# Side-chain edits in a minibinder for a CoA-binding domain-containing protein

The target is a CoA-binding domain-containing protein.

Target sequence: MPVETDAAIRDILEDETIAVVGCSSTPGKAAHDVPSYLLGQGYEIVPVNPFADEVFGRETVDSLADVEDEIDVVCVFRPSEEVQGIVGDALERDDVDSIWTQLGIRDDEAVARAEANGRAVVQDRCMKVEHRRLIA

Starting binder: VNNAATFKAKGLSGEQAFDYVLKNVQAYAQLYKDTGDEKYLDLAMSNISSFISDSRAAGIDMSDSELFDAQFELQDQFMKVIEANQ

Predicted complex (target, then binder):
Amino acid sequence: MPVETDAAIRDILEDETIAVVGCSSTPGKAAHDVPSYLLGQGYEIVPVNPFADEVFGRETVDSLADVEDEIDVVCVFRPSEEVQGIVGDALERDDVDSIWTQLGIRDDEAVARAEANGRAVVQDRCMKVEHRRLIA
Amino acid sequence: VNNAATFKAKGLSGEQAFDYVLKNVQAYAQLYKDTGDEKYLDLAMSNISSFISDSRAAGIDMSDSELFDAQFELQDQFMKVIEANQ
Repeated sequence: MPVETDAAIRDILEDETIAVVGCSSTPGKAAHDVPSYLLGQGYEIVPVNPFADEVFGRETVDSLADVEDEIDVVCVFRPSEEVQGIVGDALERDDVDSIWTQLGIRDDEAVARAEANGRAVVQDRCMKVEHRRLIA
Repeated sequence: VNNAATFKAKGLSGEQAFDYVLKNVQAYAQLYKDTGDEKYLDLAMSNISSFISDSRAAGIDMSDSELFDAQFELQDQFMKVIEANQ
């Protein structure tokens, strides 16, 4: 079942490296501003976006498979229809402990798949809001 | 939260549906800020998270790209209320 307790959400937010799938280079978009906030809070942000060259002074990678860094959390800023594929990519890695989908992004079957394979999932929540509420 | 019935009953355009939800989000964000009562946080977030599904259910004339951008704008406007000095 998706993570819903403050203690469990806080535990995920104590991780260090977040791959942001759908990370935007455009200031004012949530897909830019949320990871920008987290970067300012000391997280390592790995931008994953095949349609951009660079975000936050870092070259983007096209997919999770191309990320050489260890990843603790996968943060999803893509339409719900893409979540199943992103979960699949995350499950091909051993290092991803949790998957986090942003507001309005839901796929209960994809969430169940991730959880059945030992990954924690936060669904349909904003990382910036939860960080401000629980950490900052 | 299910705003689809309201969108249909009022015959709202895409812009009007967005404005309706934005006003709800801003009001609930301010109530949360003023009271600390998490029910208002839940109400604000529910209005944001249901916007696309409510709009689709109501037949709101917005493309998928427009719906996605609007939902993220609602998130940003929520944060602006929370971050503002009183």

Every structure and outcome here comes from a model's prediction, and none has been measured.

## Trial 1: Leu41 and Gln75

What happens when the binder has isoleucine in place of Leu41 and tryptophan in place of Gln75?

Prediction: The pair scores far below the starting design, which stays. Originally, Leu41 rests on the target's Val129 and Gln75 on its Leu103. The variant cannot be placed reliably on the target. Tryptophan may be too bulky here, but its effect cannot be separated from isoleucine's.

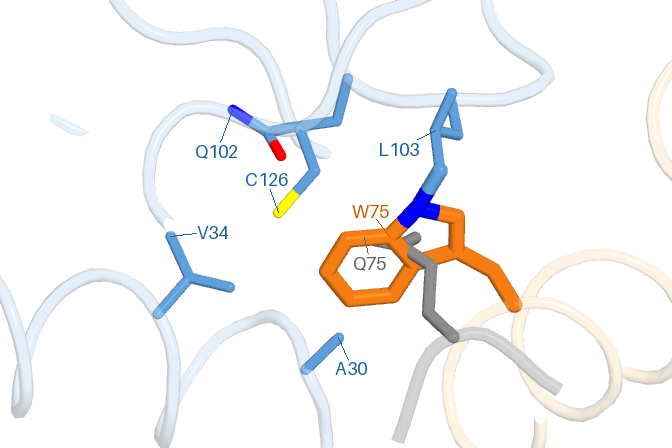
Tryptophan in place of Gln75 near the target's Gln102 and Leu103, with the old side chain gray, the new one orange and target residues blue. The close-ups each come from a single predicted structure, whose polar contacts are dashed; the description keeps to bonds found in a majority of the models.

## Trial 2: Met79

How does the binder fare with leucine in place of Met79?

Prediction: The edit is harmless but brings no gain, so methionine stays. Both side chains touch the target's Lys128, while leucine trades its Val129 for its Ala30. Elsewhere, binder Glu73 gains a salt bridge to target Lys29. One hydrophobic contact seems to stand in for another.

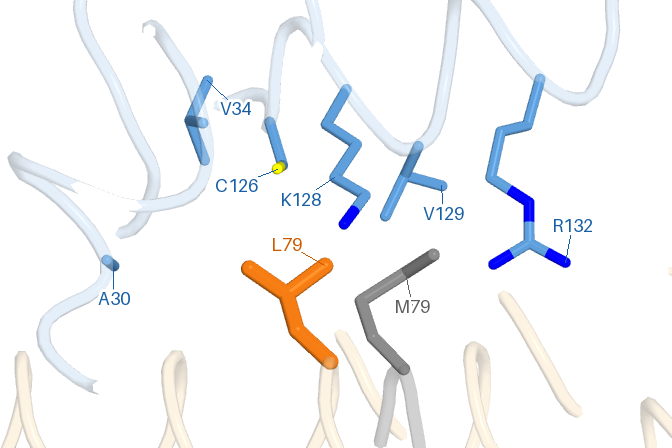
Leucine in place of Met79, with the target's Ala30, Lys128 and Val129.

## Trial 3: Glu83

What does aspartate in place of Glu83 do for the binder?

Prediction: It comes out ahead and becomes the best design so far. Glutamate forms a salt bridge with the target's Lys128. The shorter aspartate pairs with both Lys128 and Arg132, which plausibly outweighs sitting near the target's negative Asp33. Binder Asp76 also gains a salt bridge to target Lys29, and binder Phe72 settles against target Arg78 and Pro79.

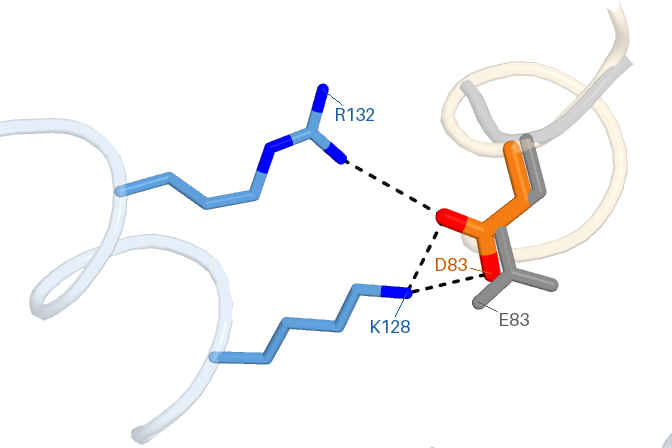
Aspartate in place of Glu83 by the target's Lys128 and Arg132, with the old binder laid onto the new pose.

## Trial 4: Lys80

Does arginine in place of the binder's Lys80 make a difference?

Prediction: It scores about level with the best design so far and is not kept. Lysine lies against Gly28 in a target loop, whereas arginine only grazes it. The positive charge is preserved, and loosening this contact appears to cost little.

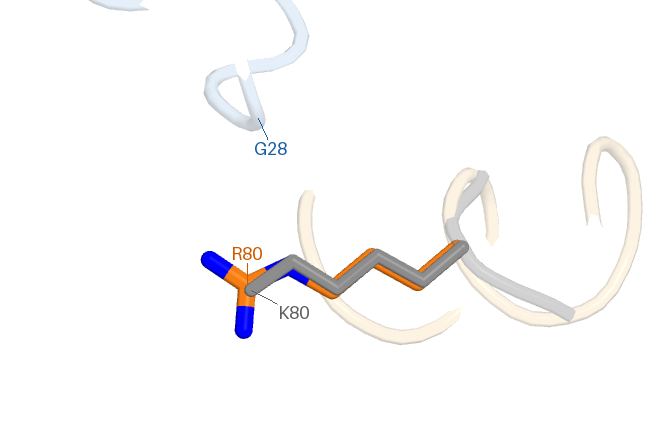
Arginine in place of Lys80, beside the target's Gly28.

## Trial 5: Leu41 and Lys80

What about tyrosine in place of Leu41 and serine in place of Lys80 in the binder?

Prediction: Together they are expected to hurt, and both are dropped. Tyr41 keeps leucine's contact with target Val129 and adds a hydrogen bond to target Glu130, but Ser80 lets go of target Gly28. The contacts that binder Phe72 and Asp76 gained in trial 3 also disappear, perhaps costing more than the new bond provides.

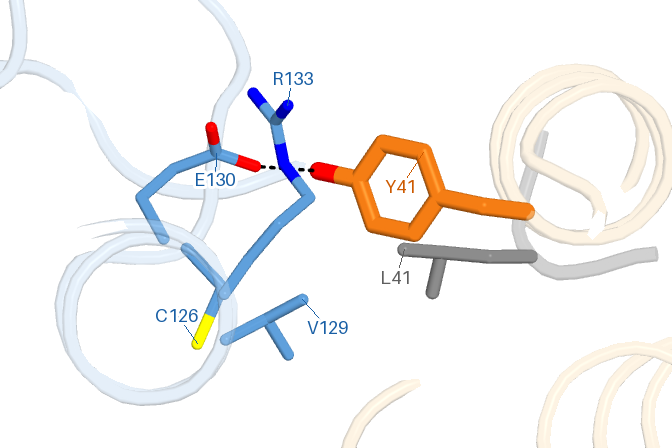
Tyrosine in place of Leu41, with the target's Val129 and Glu130.

## Trial 6: Phe68 and Phe72

How does the binder respond to serine in place of Phe68 and tyrosine in place of Phe72?

Prediction: The variant falls behind the best design so far. Ser68 only brushes target Pro79, where phenylalanine was seated. Tyr72 makes a hydrogen bond to the backbone of target Arg78 but gives up packing against Arg78, Pro79 and Ile105. Lost nonpolar contact is a likely cause, though neither edit is tested alone.

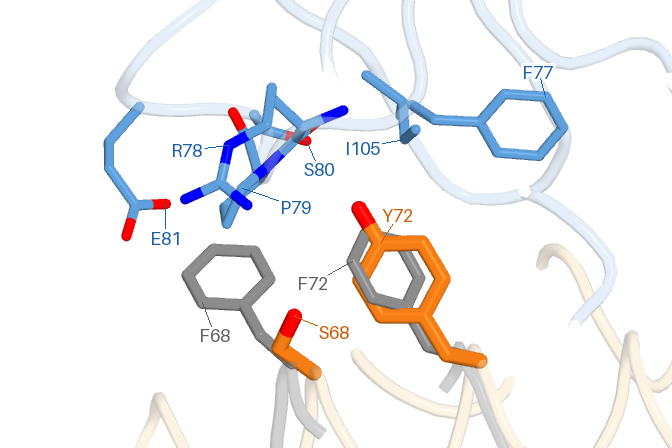
Tyrosine in place of Phe72 and serine in place of Phe68, near the target's Arg78, Pro79 and Ile105.

## Trial 7: Gln71 and Asp76

What follows from tryptophan in place of Gln71 and glutamine in place of Asp76 in the binder?

Prediction: This combination is predicted to be very harmful and is set aside. Beforehand, Gln71 sits against target Gly104, while Asp76 pairs with target Lys29 and hydrogen-bonds to the backbone of target Ala30. The variant has no trustworthy pose, so crowding at the glycine and loss of the salt bridge are only possible explanations.

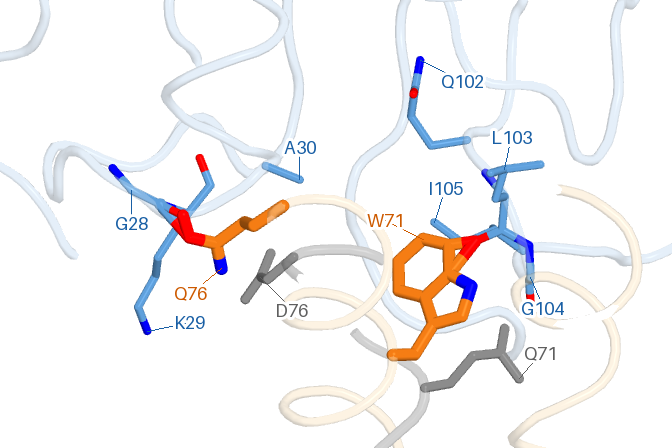
Tryptophan in place of Gln71 and glutamine in place of Asp76, with the target's Lys29, Ala30 and Gly104.

## Trial 8: Ser49 and Phe68

Where does the binder land with histidine in place of Ser49 and leucine in place of Phe68?

Prediction: It lands far below the best design so far. In that design, Ser49 hydrogen-bonds to target Asp124 and Phe68 covers target Pro79. Histidine might not fit where a small hydroxyl does, but the variant's placement is too uncertain to blame either edit.

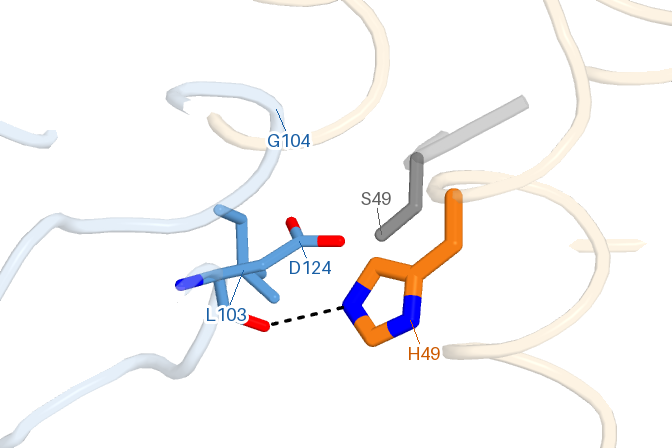
Histidine in place of Ser49, near the target's Leu103, Gly104 and Asp124.

## Trial 9: Phe78

What is the effect of isoleucine in place of the binder's Phe78?

Prediction: The edit is expected to hurt, so phenylalanine stays. Its ring reaches target Val129, whereas isoleucine makes no lasting contact with the target. Other contacts shift too, and binder Asp76 loses its salt bridge to target Lys29. Both side chains are hydrophobic, so reach and shape probably matter here.

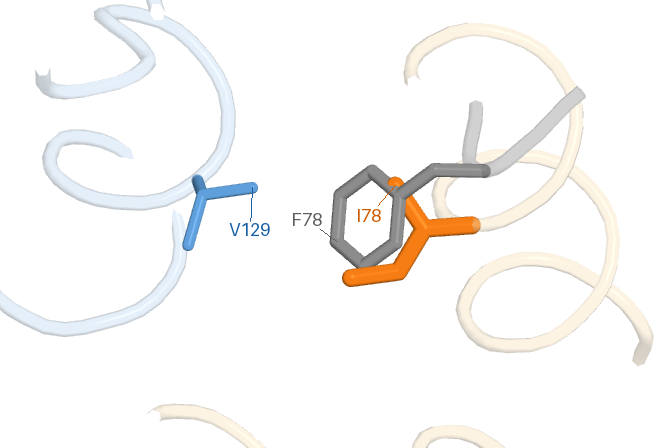
Isoleucine in place of Phe78, with the target's Val129.

## Trial 10: Phe72 and Phe78

How do aspartate in place of Phe72 and tryptophan in place of Phe78 affect the binder?

Prediction: They come out behind, and neither is kept. Trp78 preserves the contact with target Val129. Asp72 finds a salt bridge to target Lys29 but abandons the ring's packing against target Arg78, Pro79 and Ile105. That loss is a plausible cause, although tryptophan may contribute.

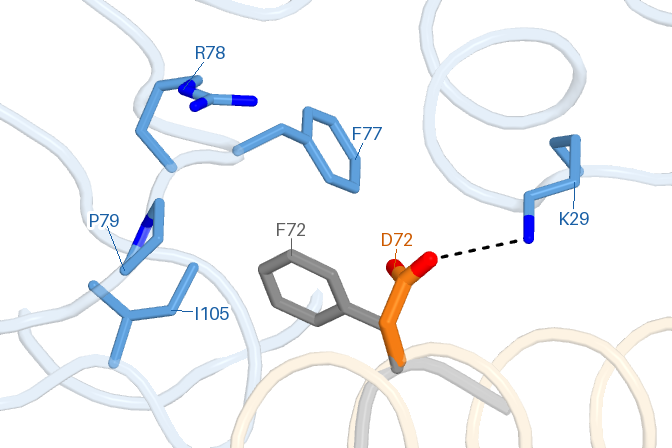
Aspartate in place of Phe72, among the target's Lys29, Arg78, Pro79 and Ile105.

## Trial 11: Gln75

What if the binder carries methionine in place of Gln75?

Prediction: It scores below the best design so far. Glutamine touches the target's Ala30 and Leu103, while methionine touches its Leu103 and Cys126. Some contacts form elsewhere, but binder Phe72 comes away from target Arg78, Pro79 and Ile105. A more hydrophobic side chain may fit locally yet unsettle a neighbor.

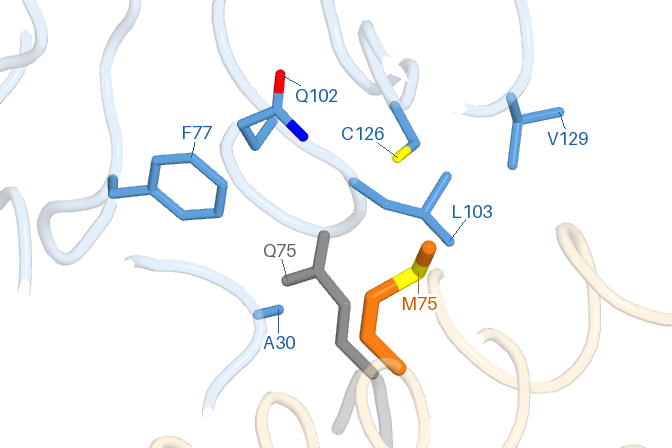
Methionine in place of Gln75, with the target's Ala30, Leu103 and Cys126.

## Trial 12: Asp76

How does glutamate in place of the binder's Asp76 compare?

Prediction: The edit is predicted to be harmful, and aspartate remains. Glutamate keeps the hydrogen bond to the backbone of target Ala30 and lies along that loop, but loses the salt bridge to target Lys29. Binder Phe72 also slips off target Arg78 and Pro79. The extra carbon probably carries the charge out of position.

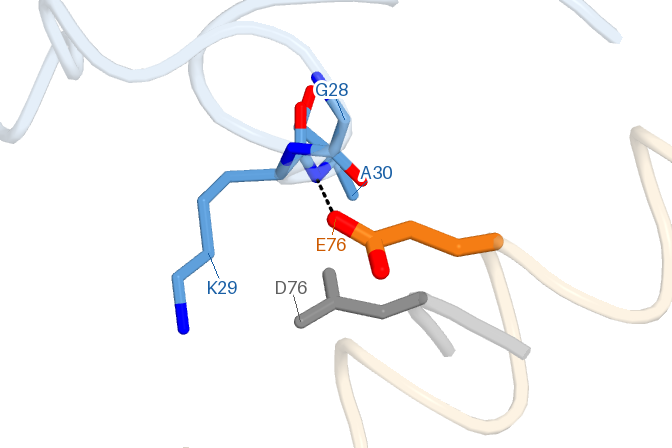
Glutamate in place of Asp76, beside the target's Gly28, Lys29 and Ala30.

## Trial 13: Met79 and Ile82

What comes of leucine in place of both Met79 and Ile82 in the binder?

Prediction: The pair comes out far ahead and joins Asp83 in the best design so far. Position 79 moves from the target's Cys126 and Lys128 to its Ala30. Leu82 skims target Arg132, as isoleucine did, and now Val129 too. Binder Met45 gains contact with that valine, and binder Gln75 hydrogen-bonds to target Gln102.

Leu79 alone made little difference in trial 2, before Asp83 was present, so the gain may depend on Leu82 or on the combination. These modest contact changes do not fully explain its size.

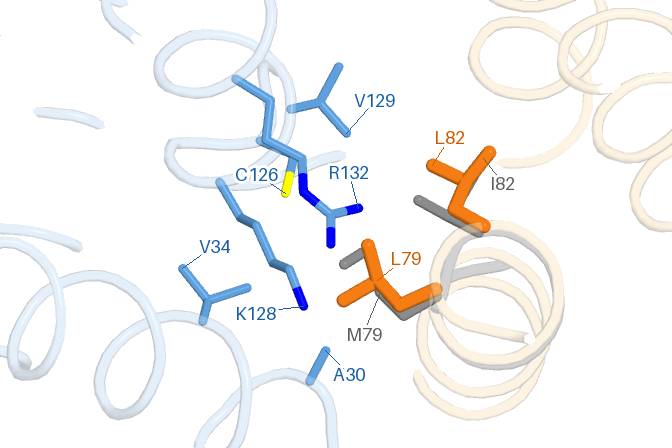
Leucine in place of Met79 and Ile82, with the target's Ala30, Lys128, Val129 and Arg132.

## Trial 14: Glu38 and Phe68

How does the binder do with glutamine in place of Glu38 and serine in place of Phe68?

Prediction: It scores above the best design so far, and both edits carry forward. Position 38 only grazes target Arg133 either way, and Ser68 keeps the contact with target Pro79. Binder Phe72 regains that proline, lost in trial 13, while binder Gln75 switches its hydrogen bond to the backbone of target Leu103.

Serine also appeared in the losing pair of trial 6, so its effect may depend on its neighbors. Neither edit can take the credit alone.

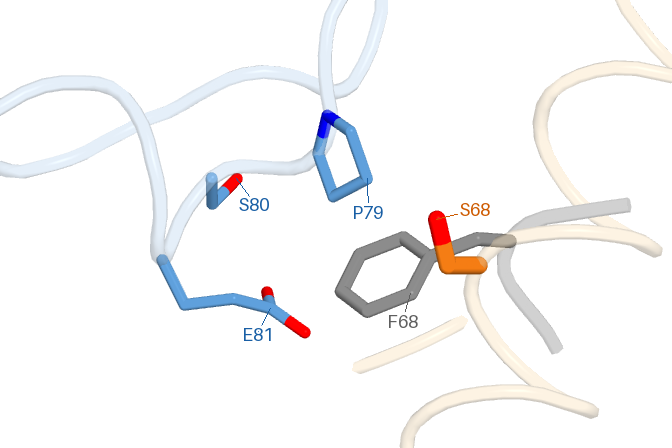
Serine in place of Phe68, near the target's Pro79, Ser80 and Glu81.

## Trial 15: Leu79 and Asp83

What does serine in place of both Leu79 and Asp83 mean for the binder?

Prediction: The variant falls far behind and is dropped. The edits remove the leucine that meets target Ala30 and the charge that pairs with target Lys128 and Arg132. Small, neutral serine probably replaces neither role, though no dependable pose is available to check.

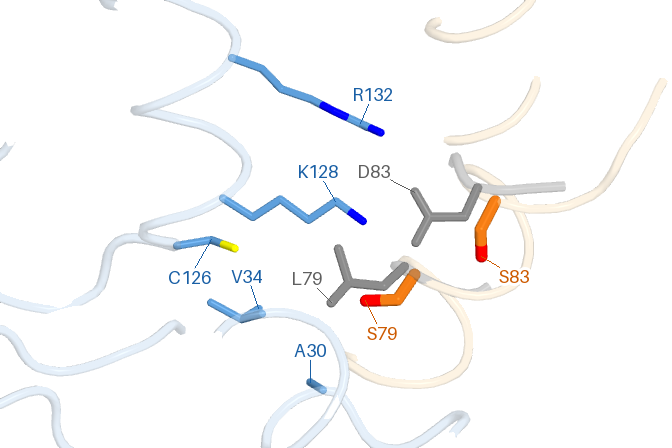
Serine in place of Leu79 and Asp83 by the target's Ala30, Lys128 and Arg132, with the variant laid onto the earlier design's pose.

## Trial 16: Asp64 and Phe78

What changes with asparagine in place of Asp64 and alanine in place of Phe78 in the binder?

Prediction: These edits are expected to hurt, so neither is kept. Asp64 has only a glancing contact with target Glu81, whereas Phe78 rests on target Leu103 and Val129. Neither replacement holds a steady contact. Losing the ring is the likelier cause, in line with trial 9.

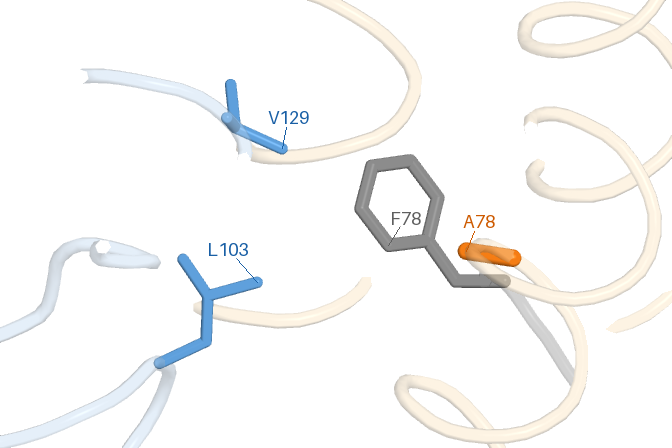
Alanine in place of Phe78, with the target's Leu103 and Val129.

## What this target wants from a binder

The best design overall comes from trial 14 and carries Gln38, Ser68, Leu79, Leu82 and Asp83. It scores far above the start, and its interface is predicted with confidence.

Final binder: VNNAATFKAKGLSGEQAFDYVLKNVQAYAQLYKDTGDQKYLDLAMSNISSFISDSRAAGIDMSDSELSDAQFELQDQFLKVLDANQ

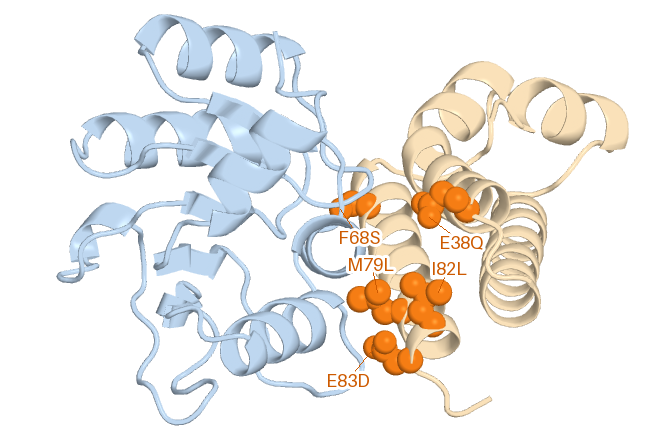
The whole final complex, with the target pale blue, the binder pale orange and side chains that differ from the start as orange spheres.

The predictions favor a hydrophobic center built from the binder's third and fourth helices. Met45, Ile48 and Phe78 cover target Leu103, with Met45 and Phe78 also reaching target Val129. Binder Phe72 lies against the target's loop residues Phe77, Arg78, Pro79 and Ile105. Phenylalanine is the preferred choice at both 72 and 78, and leucines at 79 and 82 are favored as a pair.

Around that center, they favor polar side chains of particular lengths. Aspartate scores above glutamate at both 76 and 83, where it pairs with target Lys29 and with target Lys128 and Arg132, respectively. Binder Ser49 hydrogen-bonds to target Asp124, and Gln75 to the backbone of target Leu103. Binder Gln71 sits against target Gly104, and a small serine at 68 suffices beside target Pro79 in this design.

The predictions argue against shrinking Phe78, lengthening Asp76 or putting methionine at 75. With less certainty, because the edits came in pairs, they also discourage replacing Phe72, adding bulky rings at 49, 71 or 75, and trimming both 79 and 83 to serine.